The starting design was a 125-residue nanobody directed at a putative lactoylglutathione lyase from Gallaecimonas pentaromativorans. All structures and binding effects described here are model predictions, and experiments might show otherwise.

Target sequence: MKTQTMVLFYVNDCAKSQALYQALLARPAAQHSTDFAMFALDGGSFVALKSRQSVLPETLPAAGAAELVLLVGDISDVNRSFEHWRELGLRITQQPQAMPFGYTFVAEDFDGHLLRVCCPAK

Starting nanobody: QVQLVESGGGSVQAGGSLRLSCAASGTISSFFAVGWFRQAPGKEREGVAALHQKINYPYYADSVKGRFTVSLDNAKNTVYLQMNSLKPEDTALYYCAATRKKGLRVLDPDEYDYWGQGTQVTVSA

Residues are numbered sequentially along each chain, without an antibody numbering scheme. The nanobody's CDR2 lay along the target helix carrying A15, K16, A19 and L20, and also reached target L88 and F110. F32 in CDR1 rested on target L88 and G89, while CDR3 ran from target E87 to the patch around L90 and F110. Framework residue K65 formed a salt bridge with target D13. Each candidate was made from, and compared with, the best design so far, called the template.

## Candidate 1: Y59K

Binder Y59, in CDR2, had packed against target K16 and F110. With Y59K in place, the target was predicted to be engaged far less well than by the template. No reliable pose emerged. The edit probably cost the ring's packing while bringing a positive charge close to that of target K16. The template was kept.

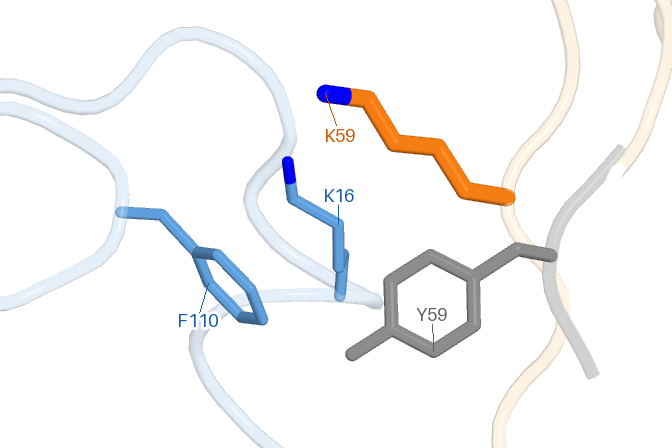
Y59K beside target K16 and F110, with the old side chain gray, the new one orange and target residues blue. These views use one predicted model apiece and draw its polar contacts as dashes; the text follows the consensus of the predictions, so the two can differ.

## Candidate 2: H52I

Binder H52, also in CDR2, had hydrogen-bonded to the backbone of target L88 and packed against that residue. As far as predicted binding went, H52I was strongly detrimental. The nanobody could not be placed with confidence. An isoleucine side chain cannot form hydrogen bonds, so it may have left a backbone polar group on the target without a partner. The edit was dropped.

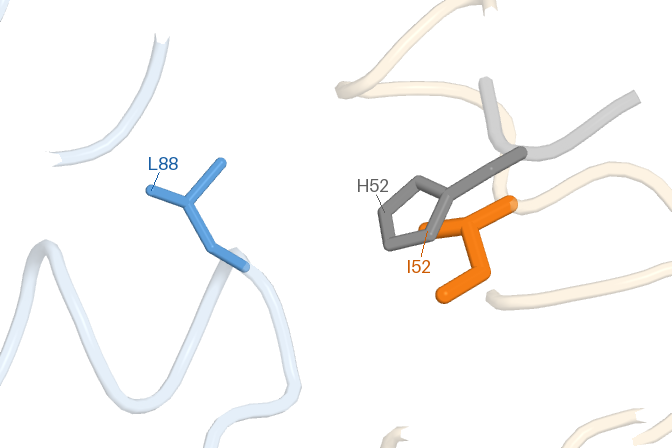
H52I near target L88.

## Candidate 3: H52L

Leucine, which branches farther from the backbone than isoleucine, next replaced the histidine that bonded to target L88. Binding was modelled for H52L, which hurt it badly. The pose was again uncertain. Similar results from two aliphatic shapes suggested that hydrophobic bulk could not stand in for the polar ring, and H52 stayed.

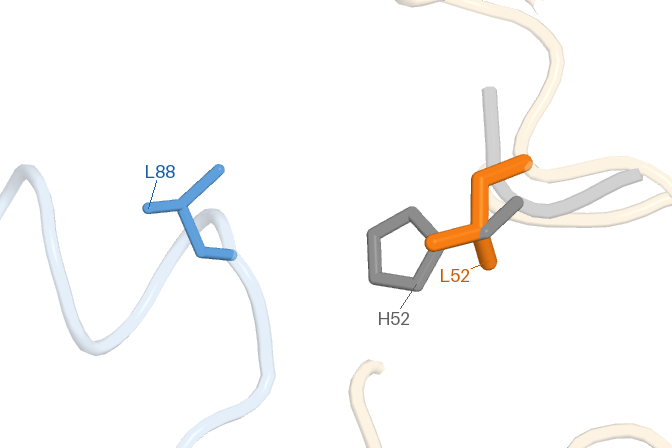
H52L near target L88, with the variant laid onto the template's pose.

## Candidate 4: L104R

Binder L104, in CDR3, had nestled among target L20, G89, L90, D109 and F110. Predicted binding went down with L104R, and no dependable pose was found. Although D109 is acidic, the patch is largely nonpolar, and a long, charged side chain probably suited it poorly. The template was unchanged.

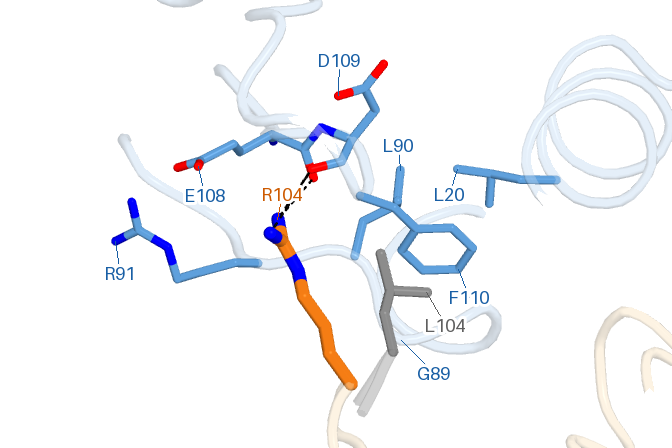
L104R among target L20, G89, L90, D109 and F110.

## Candidate 5: L104F

This edit put an aromatic ring in place of the leucine that contacted target L20, L90, F110 and their neighbors. With L104F, the modelled nanobody engaged the target less well than the template did. Its placement was unresolved. Since phenylalanine is also hydrophobic, the site appeared to be selective for size or shape, and leucine was retained.

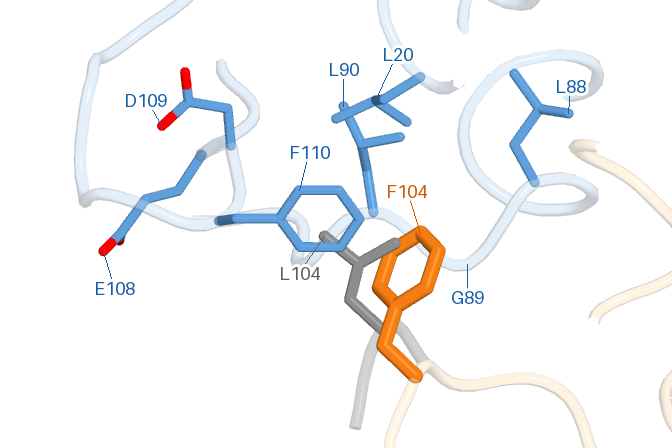
L104F among target L20, G89, L90, D109 and F110.

## Candidate 6: F32L and K54E

Binder F32 had covered target L88 and G89, and binder K54, in CDR2, had leaned on L88. For predicted binding, F32L with K54E was highly detrimental. No trustworthy pose was obtained. Leucine may have covered less of the surface, or glutamate may have been repelled by nearby target E87, but the effects could not be separated. Neither edit was kept.

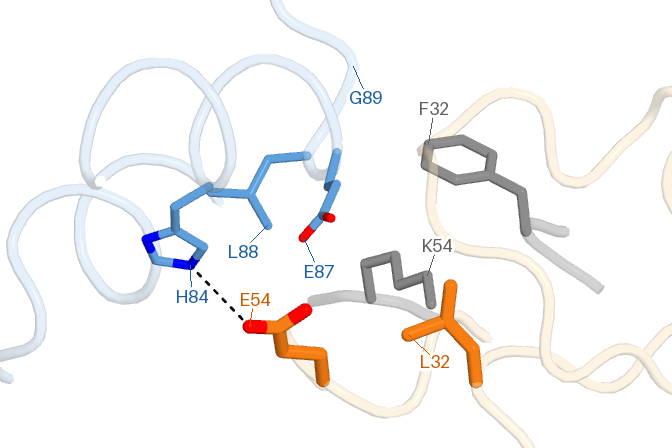
F32L and K54E near target H84, E87, L88 and G89.

## Candidate 7: K54E and K102R

Binder K54 had packed on target L88, while K102, in CDR3, had lain against target E87 in a salt bridge, close to the like charge of R86. Binding was computed for K54E with K102R, and the pair weakened it greatly. The model gave no clear pose. K54E was shared with the previous candidate, making it a suspect, although it was never tested alone. Both edits were discarded.

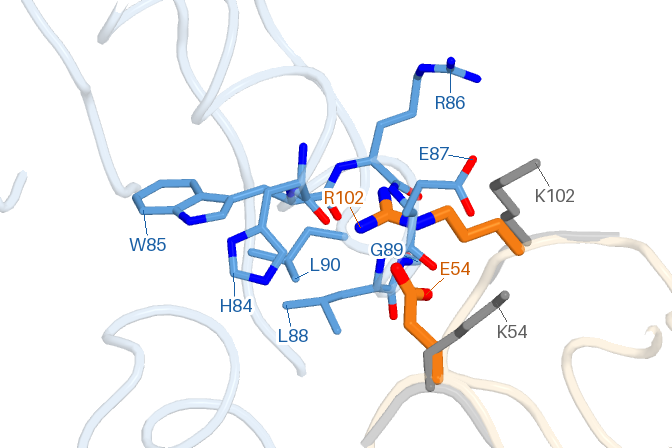
K54E and K102R near target R86, E87 and L88, with the variant laid onto the template's pose.

## Candidate 8: Y57L

Binder Y57, in CDR2, had rested on A15, K16 and A19 of the target helix. Predicted binding fell with Y57L, and the complex had no well-defined arrangement. Small alanine side chains leave a fairly flat helix face, which a broad ring probably covered better than a branched leucine. The template stood.

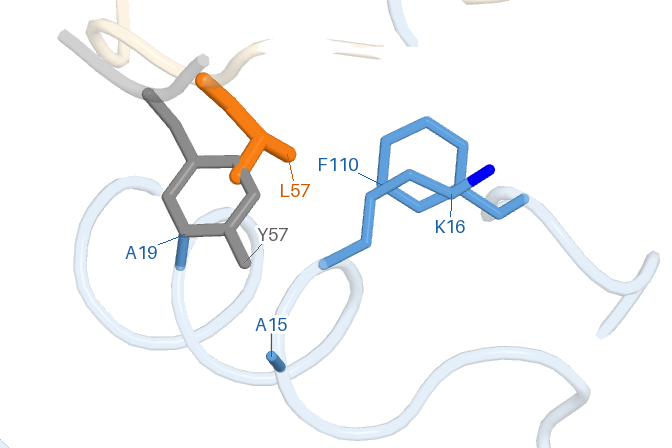
Y57L beside target A15, K16, A19 and F110.

## Candidate 9: L104S

Small, polar serine replaced the binder leucine that had packed on target L20, G89, L90, D109 and F110. With L104S in place, engagement of the target was predicted to be far poorer than with the template. No convincing pose resulted. Serine presumably left the nonpolar patch mostly uncovered, and the edit was not adopted.

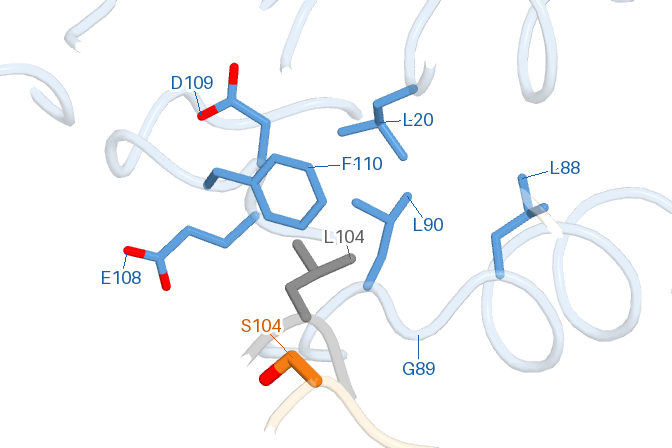
L104S among target L20, G89, L90, D109 and F110.

## Candidate 10: G103A

Binder G103, in CDR3, had only grazed target G89. In terms of predicted binding, G103A was about neutral. Alanine made similarly faint contact with G89. Next door, binder L104 gained a backbone-to-backbone hydrogen bond with G89, while binder K54 lost its packing on target L88. The position evidently had room for a methyl group, but with no clear gain the template remained.

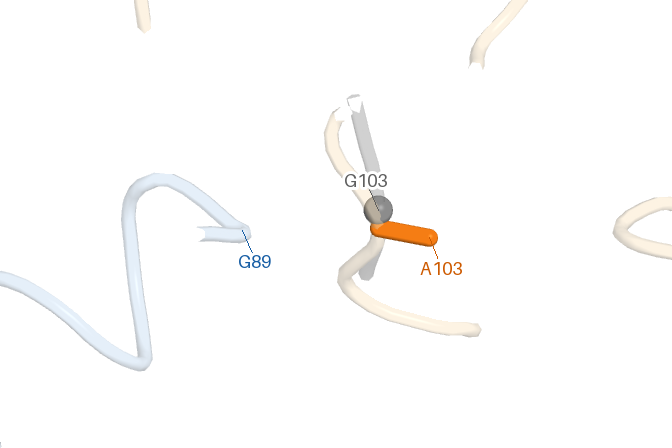
G103A next to target G89.

## Candidate 11: G103S

Serine was tried at the same binder glycine, which had scarcely met target G89. Binding was modelled for G103S, which helped it. Serine also just brushed G89, the backbone of binder L104 bonded to that of G89, and binder K54 lost its packing on target L88. Alanine had produced the same changes, so the contacts did not explain serine's advantage. G103S was carried into the template.

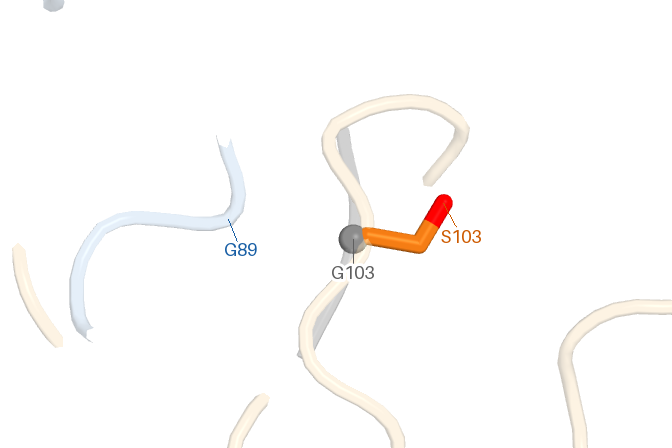
G103S next to target G89.

## Candidate 12: H52N

In the new template, binder H52 still packed on target L88 and bonded to its backbone. Predicted binding declined with H52N. Asparagine held no stable contact with the target, although binder K54 settled back onto L88. Together with the isoleucine and leucine results, this suggested that the position needed histidine's combination of reach, ring shape and hydrogen bonding. The edit was set aside.

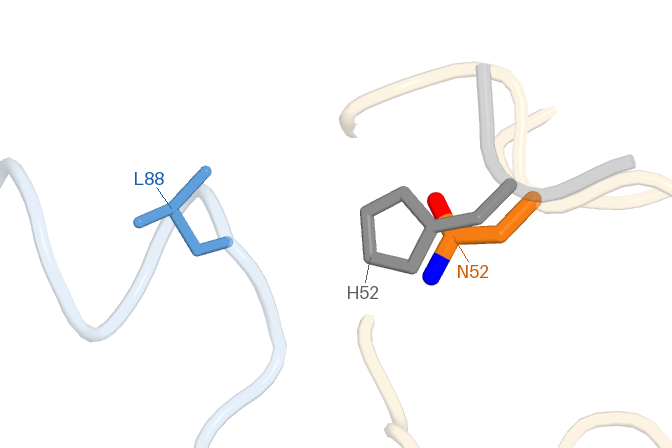
H52N near target L88.

## Candidate 13: L104R

L104R was revisited with G103S present, where the binder leucine occupied the patch around target L20, L90 and F110 and made a backbone hydrogen bond to G89. With arginine in place, the target was predicted to be engaged less well than by the template.

R104 packed on F110 and hydrogen-bonded to its backbone, but gave up the leucine's other contacts. Binder K54, I55 and K102 gained packing on target L88, F110 and R86, respectively, while binder Y59 left F110 and the salt bridge from binder K65 to target D13 disappeared. The interface seemed to have shifted around a side chain that did not fit. Leucine stayed.

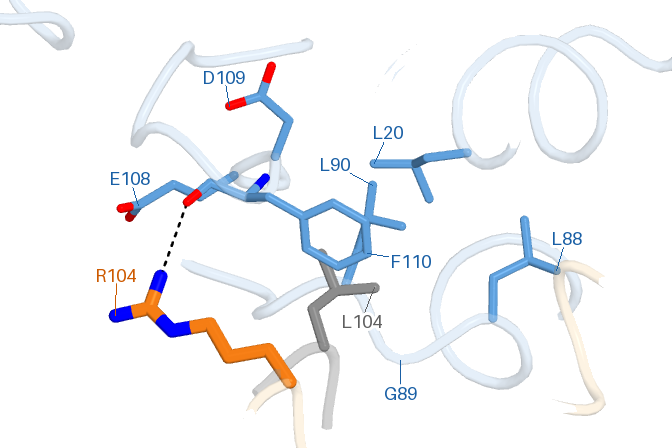
L104R among target L20, G89, L90, D109 and F110.

## Candidate 14: K102Y

Binder K102 had packed and formed a salt bridge with target E87, but had also sat near the positive charge of R86. As far as predicted binding was concerned, K102Y was beneficial. Tyrosine packed against both R86 and E87 at the end of their helix. Wider packing and relief from repulsion probably outweighed the lost salt bridge. K102Y joined G103S in the template.

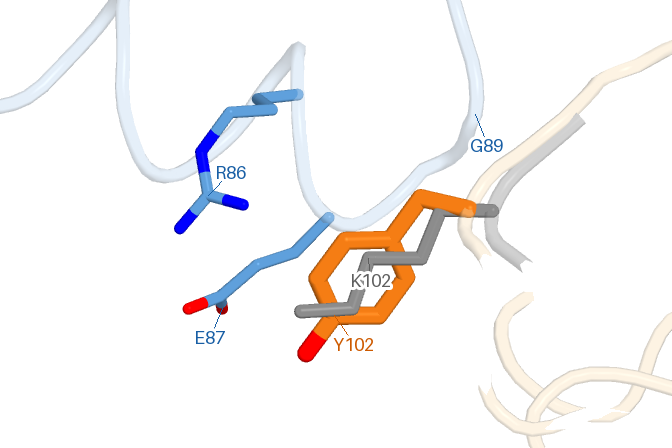
K102Y beside target R86, E87 and G89.

## Candidate 15: Y57F and Y59D

In this template, binder Y57 had packed on target A15, K16 and A19 and hydrogen-bonded to the K16 backbone, while Y59 had rested on K16 and F110. Binding was computed for Y57F with Y59D, and the pair improved it greatly.

F57 preserved the helix packing without the hydrogen bond. D59 packed on target K16 and formed a salt bridge with it, despite lying near the like charge of target D13. It no longer touched F110, but binder I55 gained packing on target L20 and F110. Charge pairing with K16 was a plausible contributor, consistent with the opposite result for Y59K, though neither edit was tested alone. Both were carried forward.

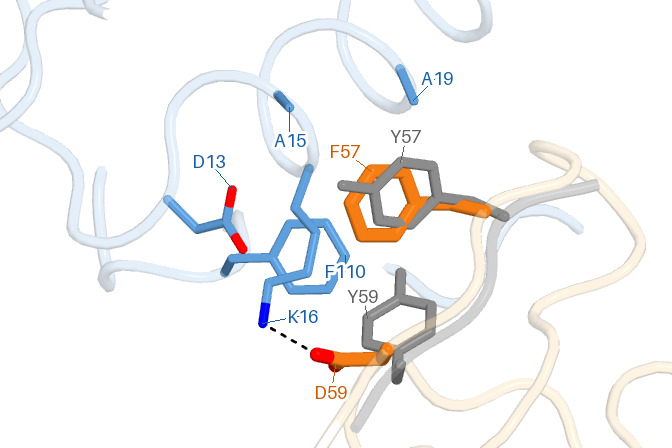
Y57F and Y59D near target D13, A15, K16, A19 and F110.

## Candidate 16: K54L and F57L

Binder K54 now made only glancing contact with target E87 and L88, while F57 lay over A15, K16 and A19. Predicted binding dropped sharply with K54L and F57L together. L54 packed on L88, and L57 touched K16, A19 and F110 but not A15. Binder I55 lost its hold on target A19, L20 and F110. Removing the ring may have unsettled CDR2, in line with Y57L, but a contribution from K54L could not be excluded. The template was kept.

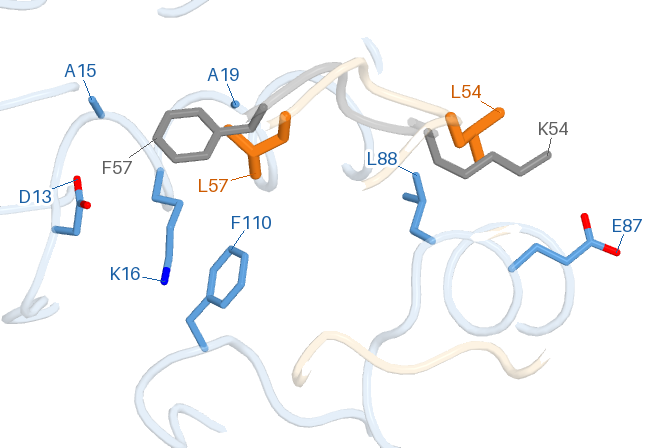
K54L and F57L near target A15, K16, A19, E87, L88 and F110.

## Candidate 17: F57L and L104G

Binder F57 had covered target A15, K16 and A19, and L104 had packed on L20, G89, L90, D109 and F110 while bonding to the G89 backbone. With F57L and L104G in place, predicted engagement was far weaker than with the template. L57 touched only K16, and G104 retained just the backbone hydrogen bond. Lost packing at both sites was the likely cause, in unknown proportions. Neither edit was adopted.

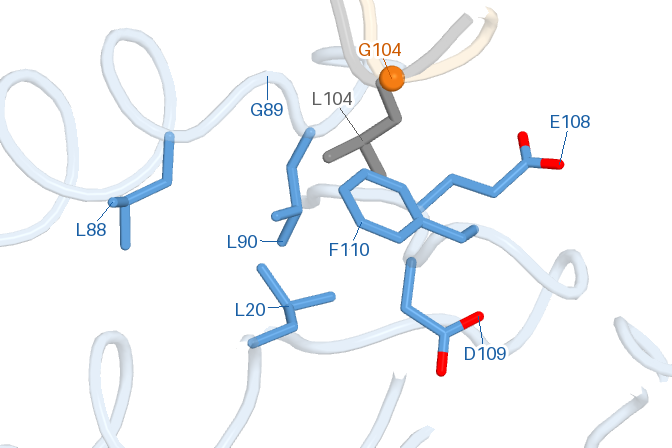
L104G among target L20, G89, L90, D109 and F110.

## The final design and the target's preferences

The best design was candidate 15, carrying Y57F, Y59D, K102Y and G103S. Its interface was modelled with confidence, and it was predicted to bind far better than the starting nanobody.

Final nanobody: QVQLVESGGGSVQAGGSLRLSCAASGTISSFFAVGWFRQAPGKEREGVAALHQKINFPDYADSVKGRFTVSLDNAKNTVYLQMNSLKPEDTALYYCAATRKYSLRVLDPDEYDYWGQGTQVTVSA

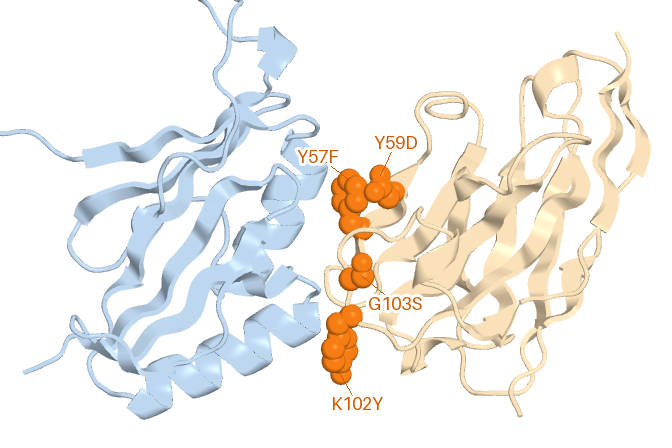
The final complex, with the target pale blue, the binder pale orange and side chains that differ from the start shown as orange spheres.

The predictions favored leucine at binder position 104, against target L20, L90 and F110, and histidine at 52, bonded to the backbone of target L88. Along the target's A15 to A19 helix face, they favored an aromatic ring at 57, best as phenylalanine combined with aspartate at 59 opposite target K16. Tyrosine was preferred to lysine at 102, across target R86 and E87, and serine was preferred at 103 for reasons the contacts left open. Binder F32, I55 and K65 completed the interface, with aromatic packing, aliphatic packing and a salt bridge to target D13, though none was varied alone.

The predictions argued against aliphatic residues or asparagine at 52, leucine at 57, lysine at 59, and charged, aromatic or very small residues at 104. Changes at 32 and 54, and arginine at 102, were disfavored only in combinations, so their individual costs remained uncertain.